User: The target is the mycothiol-dependent maleylpyruvate isomerase metal-binding domain-containing protein from Agromyces.

Target sequence: MTQHDPARASRIALYRAGADSWRAIDPSFPLWDARCLLAHVEAVGDHFVVLSLVPPLGGVTEVATLSAAEDVVEQIRRAA

Starting binder: NNSSSNLSEEVVKKLISHIIKMLKEAAEQSPKFYKDVKKALKFSLRADPGLLKSFIKLLKERLKSASGEEAEIIKDVLEEIQQ

Here is the predicted structure of the unmutated complex.
């Protein structure tokens, strides 16, 4: 069980990993702690692919917008 | 979150490239961080058999021309995800 402070309105953070890619992290963990790694997000043509890095919500989800990708990552974070 | 995906090879190659970069960065940080990221990848791919199959195929293809640290990471990942 990880400890979060939802009263601070903690949100996931997207960092650019490349021209068409982002690394999604949970900022409540240190960057050297693998629990901070929520997902990899890739822009593919006109949509986005979200690869989950958090058990048990594995695999890939395809979404139409970056905003929808952020919503998927938040769902991953809350299920973690 | 579907248990199977049908991504193009081009997309999976991009995912693989970024995952290898992530594992290299994790290894530079610590053996524990590397191990934890590798385990996270294994669990994610187990939930998506179509993606897992594509990862294995394309990692094996990439290994044919890989060397040094990249080759060792690819071998290590293949061993982990095929268990």
């Amino acid at each position: 069980m990880t400890q979060h402070d939802p009263a601070r309105a903690s949100r996931i953070a997207l960092y650019r990993a490349g021209a068409d890619s982002w690394r999604a992290i949970d900022p409540s963990f240190p960057l050297w702690d693998a629990r901070c790694l929520l997902a990899h997000v890739e822009a593919v043509g006109d949509h986005f692919v979200v690869l989950s890095l958090v058990p048990p919500l594995g695999g890939v989800t395809e979404v139409a917008t970056l905003s929808a990708a952020e919503d998927v990552v938040e769902q991953i974070r809350r299920a973690a | 979150n579907n248990s199977s995906s049908n991504l193009s090879e081009e997309v999976v190659k991009k995912l693989i490239s970024h995952i290898i970069k992530m594992l290299k960065e994790a290894a530079e940080q610590s053996p524990k961080f590397y191990k934890d990221v590798k385990k996270a990848l294994k669990f994610s791919l187990r939930a998506d058999p179509g993606l897992l199959k594509s990862f294995i195929k394309l990692l094996k293809e990439r290994l044919k021309s890989a060397s040094g640290e990249e080759a060792e990471i690819i071998k290590d990942v293949l061993e982990e995800i095929q268990q």

Reply: All structures and effects described here are computed, and none is measured.

User: What do p.Lys14Arg and p.His18Gly do together in the binder's first helix?

Reply: Predicted affinity is higher, and this variant becomes the parent. Lys14 only lies against the target's Glu42, whereas Arg14 also reaches Val44, forms a salt bridge with Asp20 and hydrogen-bonds to the Ala43 backbone. Gly18 gives up the histidine's hydrogen bond to target Ser21, but elsewhere binder Val11 and Leu15 gain contact with target Val49, and binder Ile19 with target His40. The helix may be settling closer, though neither substitution can be credited alone.

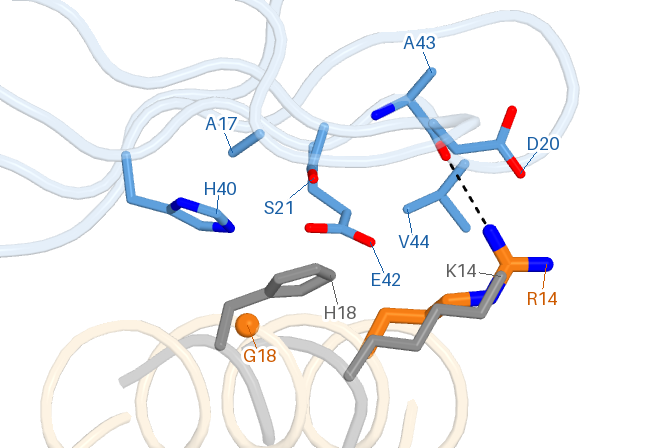
The p.Lys14Arg and p.His18Gly sites near target Asp20, Ser21, His40, Glu42 and Ala43, with old side chains gray, new ones orange and target residues blue. Dashes in these pictures mark polar contacts in a single prediction; the text counts only contacts that most of the models share.

User: What about p.Val11Asn with p.Gly18Tyr?

Reply: The predicted loss is large. The variant has no reliable placement on the target, so its contacts cannot be read. In the parent, Val11 rests on the target's nonpolar Val44 and Val49, while Gly18 lies just at the edge of Arg23 and His40. A polar amide at the first site or a bulky ring at the second could be responsible.

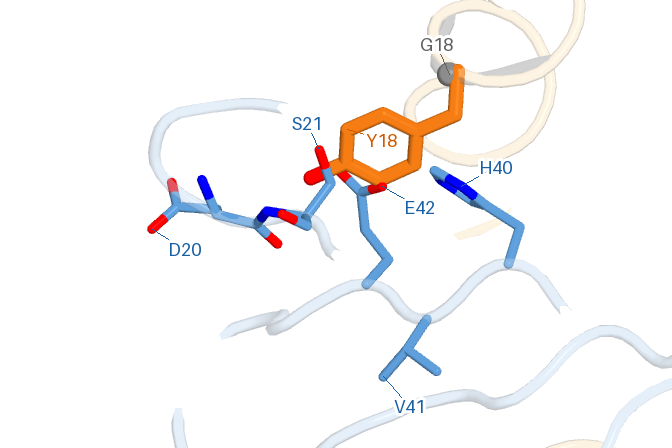
The p.Gly18Tyr site, with the variant laid onto the parent's pose, near target Ser21, His40 and Glu42.

User: How does p.Met22Ala fare?

Reply: It is expected to be a much weaker binder. Met22, in the first helix, lies against target Arg23 and Leu53. Alanine only grazes Arg23 and no longer reaches Leu53, suggesting that the long nonpolar side chain fills an important space.

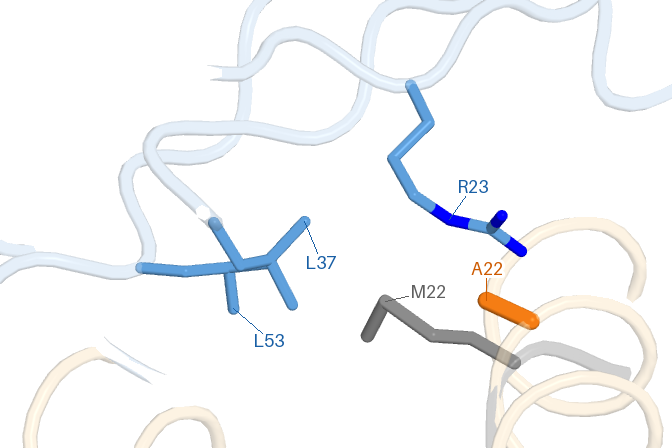
The p.Met22Ala site with target Arg23, Leu37 and Leu53.

User: And p.Phe33Glu with p.Ala40Ile, in the second helix?

Reply: The calculation strongly disfavors them. Phe33 covers the target's Trp32, Asp33, Ala34 and Leu37, while glutamate finds no consistent partner. Ile40 keeps the alanine's contact with target Leu53 and adds Ala34, but the binder shifts and its Ser44 loses its hydrogen bonds to target Gly59. Putting a charge on a largely nonpolar patch is a plausible cause, as is crowding by isoleucine.

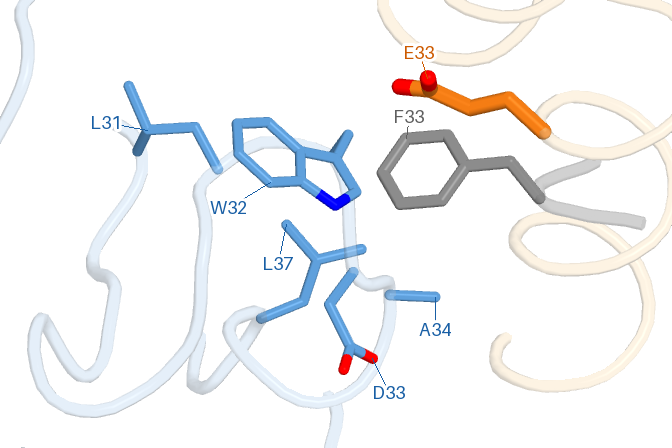
The p.Phe33Glu site with target Trp32, Asp33, Ala34 and Leu37.

User: What happens with p.Ile19Met?

Reply: Predicted affinity is about the same, so the parent stays. This first-helix residue keeps its contact with target Leu51 and trades His40 for Leu53. One nonpolar side chain seems to serve about as well as the other.

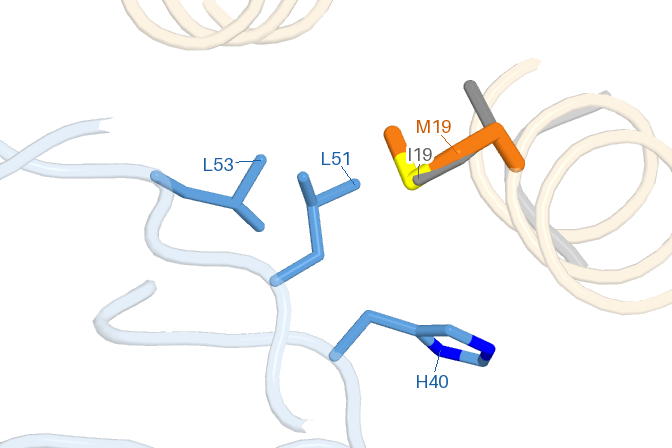
The p.Ile19Met site with target His40, Leu51 and Leu53.

User: How about p.Phe43Tyr with p.Asp48Tyr?

Reply: The pair is predicted to bind worse. Either ring at position 43, in the second helix, sits against target Pro55. In the following loop, Asp48 touches target Gly59 and hydrogen-bonds to the Val60 backbone, whereas Tyr48 lies on Gly58 and Gly59 without that bond. The missing bond is the clearer suspect, although the two substitutions are not separated here.

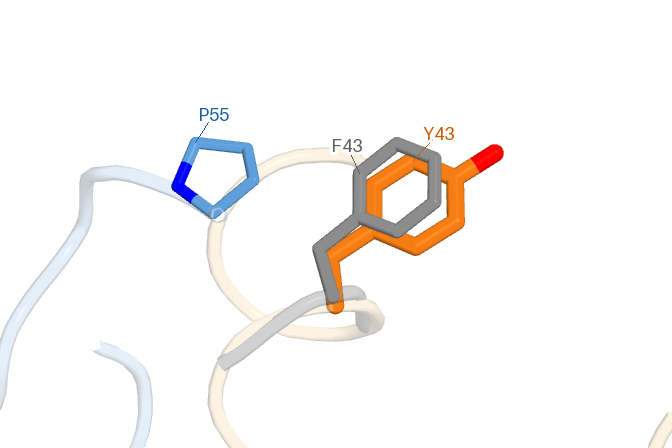
The p.Phe43Tyr site beside target Pro55.

User: What comes of p.Ile19Val with p.Met22Val?

Reply: There is a predicted loss. Ile19 rests on target His40 and Leu51, but Val19 only brushes Leu51. Val22 loses the methionine's contact with target Leu53 and merely skims Arg23 and Leu37. Both stay nonpolar, so insufficient reach is a likely explanation.

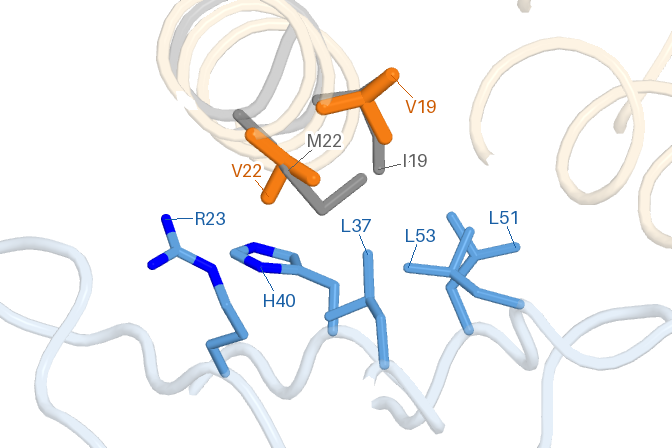
The p.Ile19Val and p.Met22Val sites with target Arg23, Leu37, His40, Leu51 and Leu53.

User: What does p.Asp48Tyr do alone?

Reply: Predicted affinity is lower, so this substitution needs no help from p.Phe43Tyr to cause a setback. The ring again lies on target Gly58 and Gly59, and the bond to the Val60 backbone disappears. Binder Ala40 and Ala47 also lose touch with target Leu53 and Gly58, respectively. A new hydrogen bond from binder Gln29 to the backbone of target Leu31 apparently does not compensate.

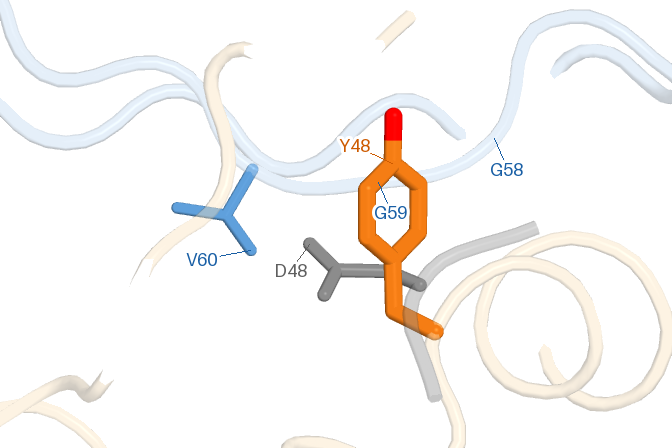
The p.Asp48Tyr site with target Gly58, Gly59 and Val60.

User: And p.Asp48Ile?

Reply: It is disfavored by the calculation. Isoleucine still touches target Gly59, but its side chain cannot hydrogen-bond to the Val60 backbone, and binder Ile19 also comes away from target His40. Since tyrosine and isoleucine both lose the aspartate's bond, this loop position seems to need a short, well-placed acceptor more than extra bulk.

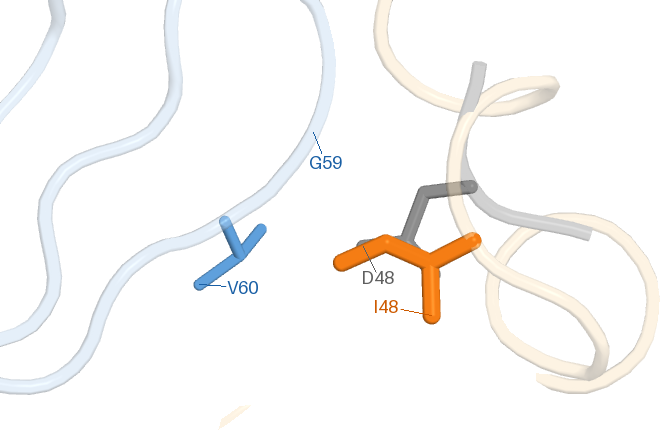
The p.Asp48Ile site with target Gly59 and Val60.

User: What is the effect of p.Met22Trp?

Reply: The variant is predicted to bind far worse. Tryptophan keeps the methionine's contacts with target Arg23 and Leu53 and adds Leu37 and His40, so the contacts alone do not explain the result. A broad, rigid ring may fit poorly where a slim, flexible chain can adapt.

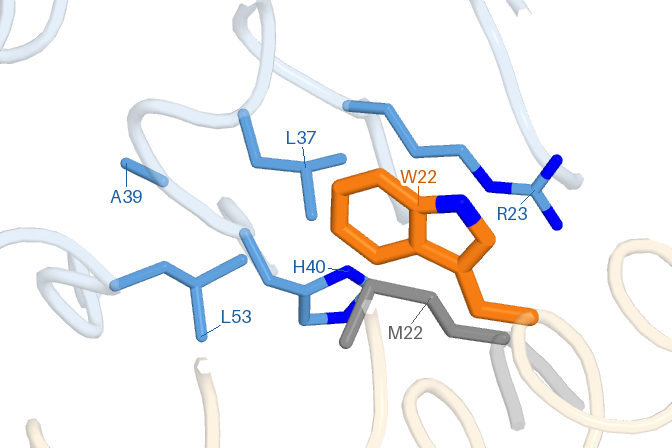
The p.Met22Trp site with target Arg23, Leu37, His40 and Leu53.

User: What about p.Met22Val by itself?

Reply: It is expected to be a weaker binder, though the drop is smaller than with alanine or tryptophan. Valine loses target Leu53 and only lightly meets Arg23 and Leu37, while binder Phe33 comes off Leu37. With both shorter and bulkier replacements disfavored, the site appears to select for methionine's length and shape.

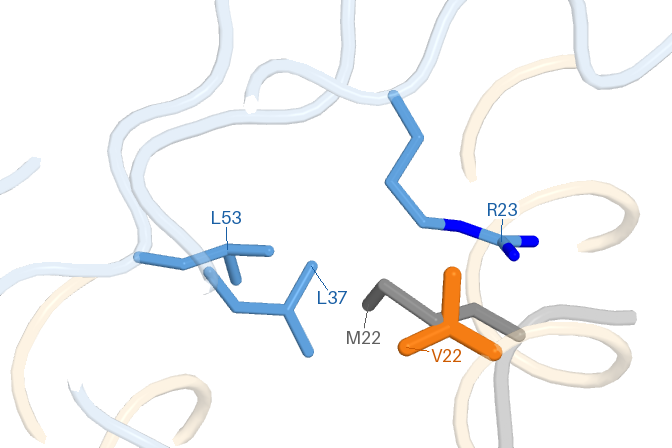
The p.Met22Val site with target Arg23, Leu37 and Leu53.

User: How does p.Ala40Gly turn out?

Reply: It brings a predicted gain and becomes the parent, joining Arg14 and Gly18. Ala40 sits against target Leu53, which glycine hardly touches, so the gain does not come from a new contact at this position. Glycine usually costs helix stability, but removing the methyl group may let the second helix sit more comfortably on the target.

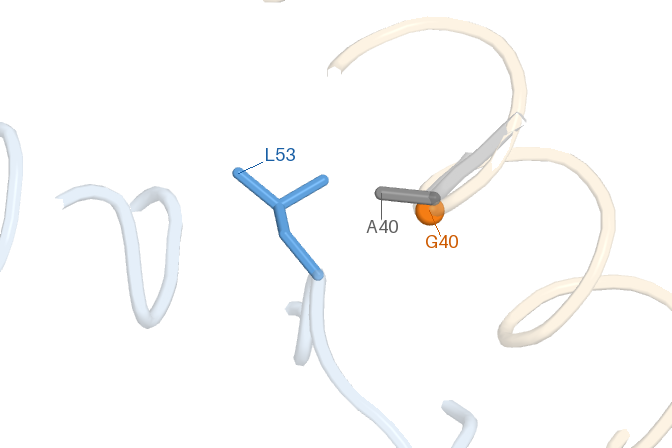
The p.Ala40Gly site beside target Leu53.

User: What does p.Leu7Ala do?

Reply: The calculation shows essentially no change, and the parent is kept. Leu7, in the loop before the first helix, lies on target Val60 and Glu62, while alanine makes no consistent contact. Those contacts therefore seem to contribute little.

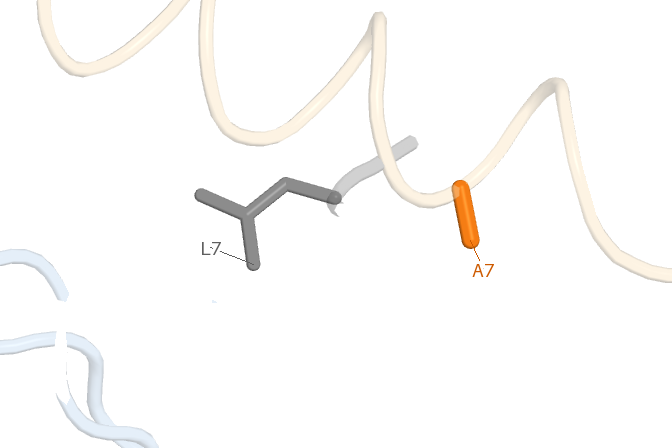
The p.Leu7Ala site, with the parent laid onto the variant's pose and no target residue close enough to draw.

User: And p.Met22Lys with p.Phe43Gln?

Reply: Predicted affinity is far lower, and no dependable pose emerges. In the current parent, Met22 contacts target Leu53, and Phe43 lies along target Val54, Pro55 and Pro56. Both substitutions put polar groups at nonpolar contacts, and lysine would also bring a positive charge near target Arg23. Their separate shares are unknown.

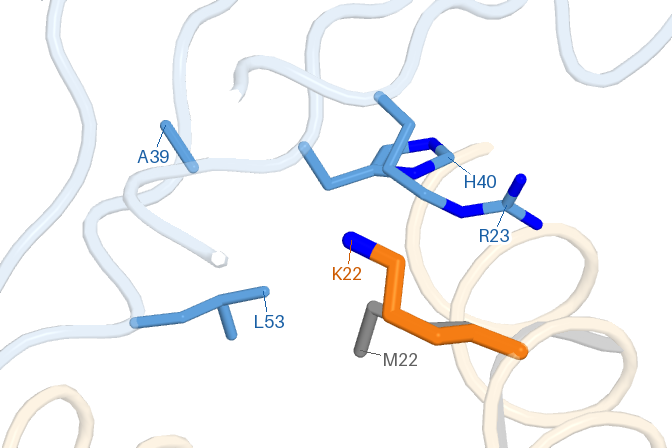
The p.Met22Lys site with target Arg23, His40 and Leu53.

User: What happens with p.Gly18Tyr alone?

Reply: It is predicted to bind worse. The binder's glycine scarcely meets target His40 and Glu42, whereas tyrosine presses on the target's Gly18, Ser21 and His40. Binder Met22 and Val37 gain contact with target Leu37, but Val11 and Leu15 leave target Val49, and Ile19 leaves target His40. These same contacts appeared when Arg14 and Gly18 came in, suggesting that a large residue here props the helix away. The milder loss than with the earlier pair hints that p.Val11Asn was also costly, although the parents differ.

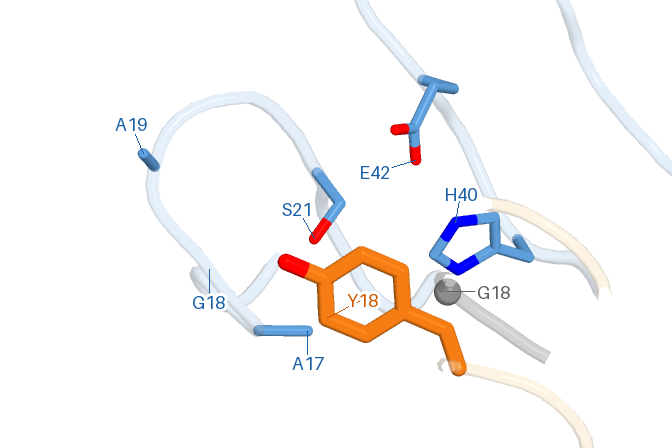
The p.Gly18Tyr site with target Gly18, Ser21, His40 and Glu42.

User: How does p.Leu15Met fare?

Reply: The calculation disfavors it heavily. In the first helix, Leu15 sits on target Val49, whereas methionine contacts Leu51 instead, and binder Met22 picks up target Leu37. Leucine's branched shape may suit Val49 particularly well, but these modest changes do not readily explain so large a drop.

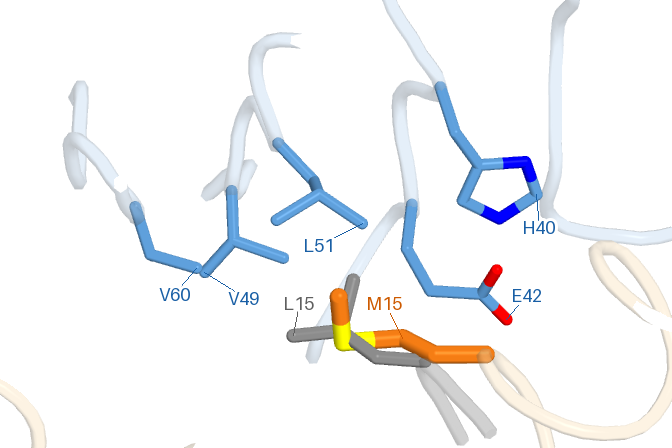
The p.Leu15Met site with target Val49, Leu51 and Val60.

User: What about p.Leu7Gln?

Reply: Predicted affinity barely moves, so Leu7 stays. Glutamine keeps the contacts with target Val60 and Glu62 and adds a hydrogen bond to Glu62. At a probably exposed edge, such a bond may do little more than replace one with water. As with alanine, the position appears tolerant.

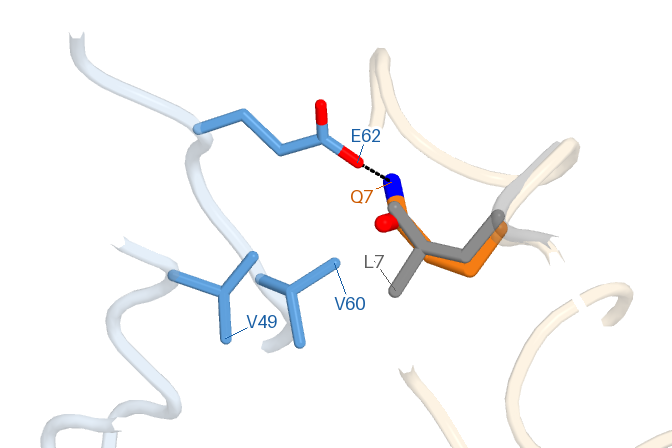
The p.Leu7Gln site with target Val49, Val60 and Glu62.

User: And p.Ala47Phe?

Reply: The result is a predicted loss. At the end of the second helix, both alanine and phenylalanine touch target Gly58, so the contacts give no clear reason. The ring finds no additional partner and may be awkward to accommodate beside this target loop.

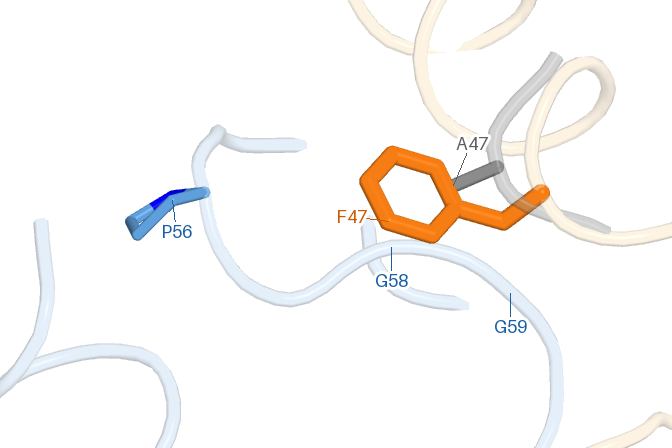
The p.Ala47Phe site with target Pro56, Gly58 and Gly59.

User: Which design is best overall, and what does this target want from a binder?

Reply: The best carries p.Lys14Arg, p.His18Gly and p.Ala40Gly. It is predicted to bind far better than the starting design, with a confidently modelled interface.

Final binder: NNSSSNLSEEVVKRLISGIIKMLKEAAEQSPKFYKDVKKGLKFSLRADPGLLKSFIKLLKERLKSASGEEAEIIKDVLEEIQQ

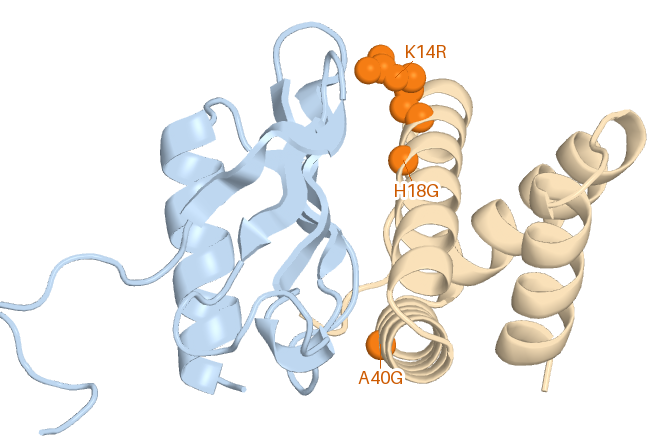
The whole final complex, with the target pale blue, the binder pale orange and side chains that differ from the start shown as orange spheres.

The predictions favor a first helix with well-fitted nonpolar side chains: Leu15 on target Val49, isoleucine or methionine at position 19 on target Leu51, and Met22 on target Leu53. They favor glycine at binder positions 18 and 40, where leaving room seems more useful than adding contacts. Val11 on target Val44 and Val49, Phe33 on the patch around target Trp32, and Phe43 by target Pro55 also look worth keeping, though they were changed only in pairs.

Among polar contacts, the predictions favor Asp48 bonding to the target's Val60 backbone and, together with Gly18, Arg14 pairing with target Asp20 and Glu42. The model also keeps binder Glu25 against target Arg23 and binder Ser44 bonded to the target backbone at Ser52 and Gly59, but neither was varied. Binder position 7 tolerates alanine or glutamine.

The predictions argue against aromatic rings at binder positions 18, 22, 47 and 48, isoleucine at 48, shorter side chains at 22 and methionine at 15, and more tentatively against polar groups at the nonpolar contacts.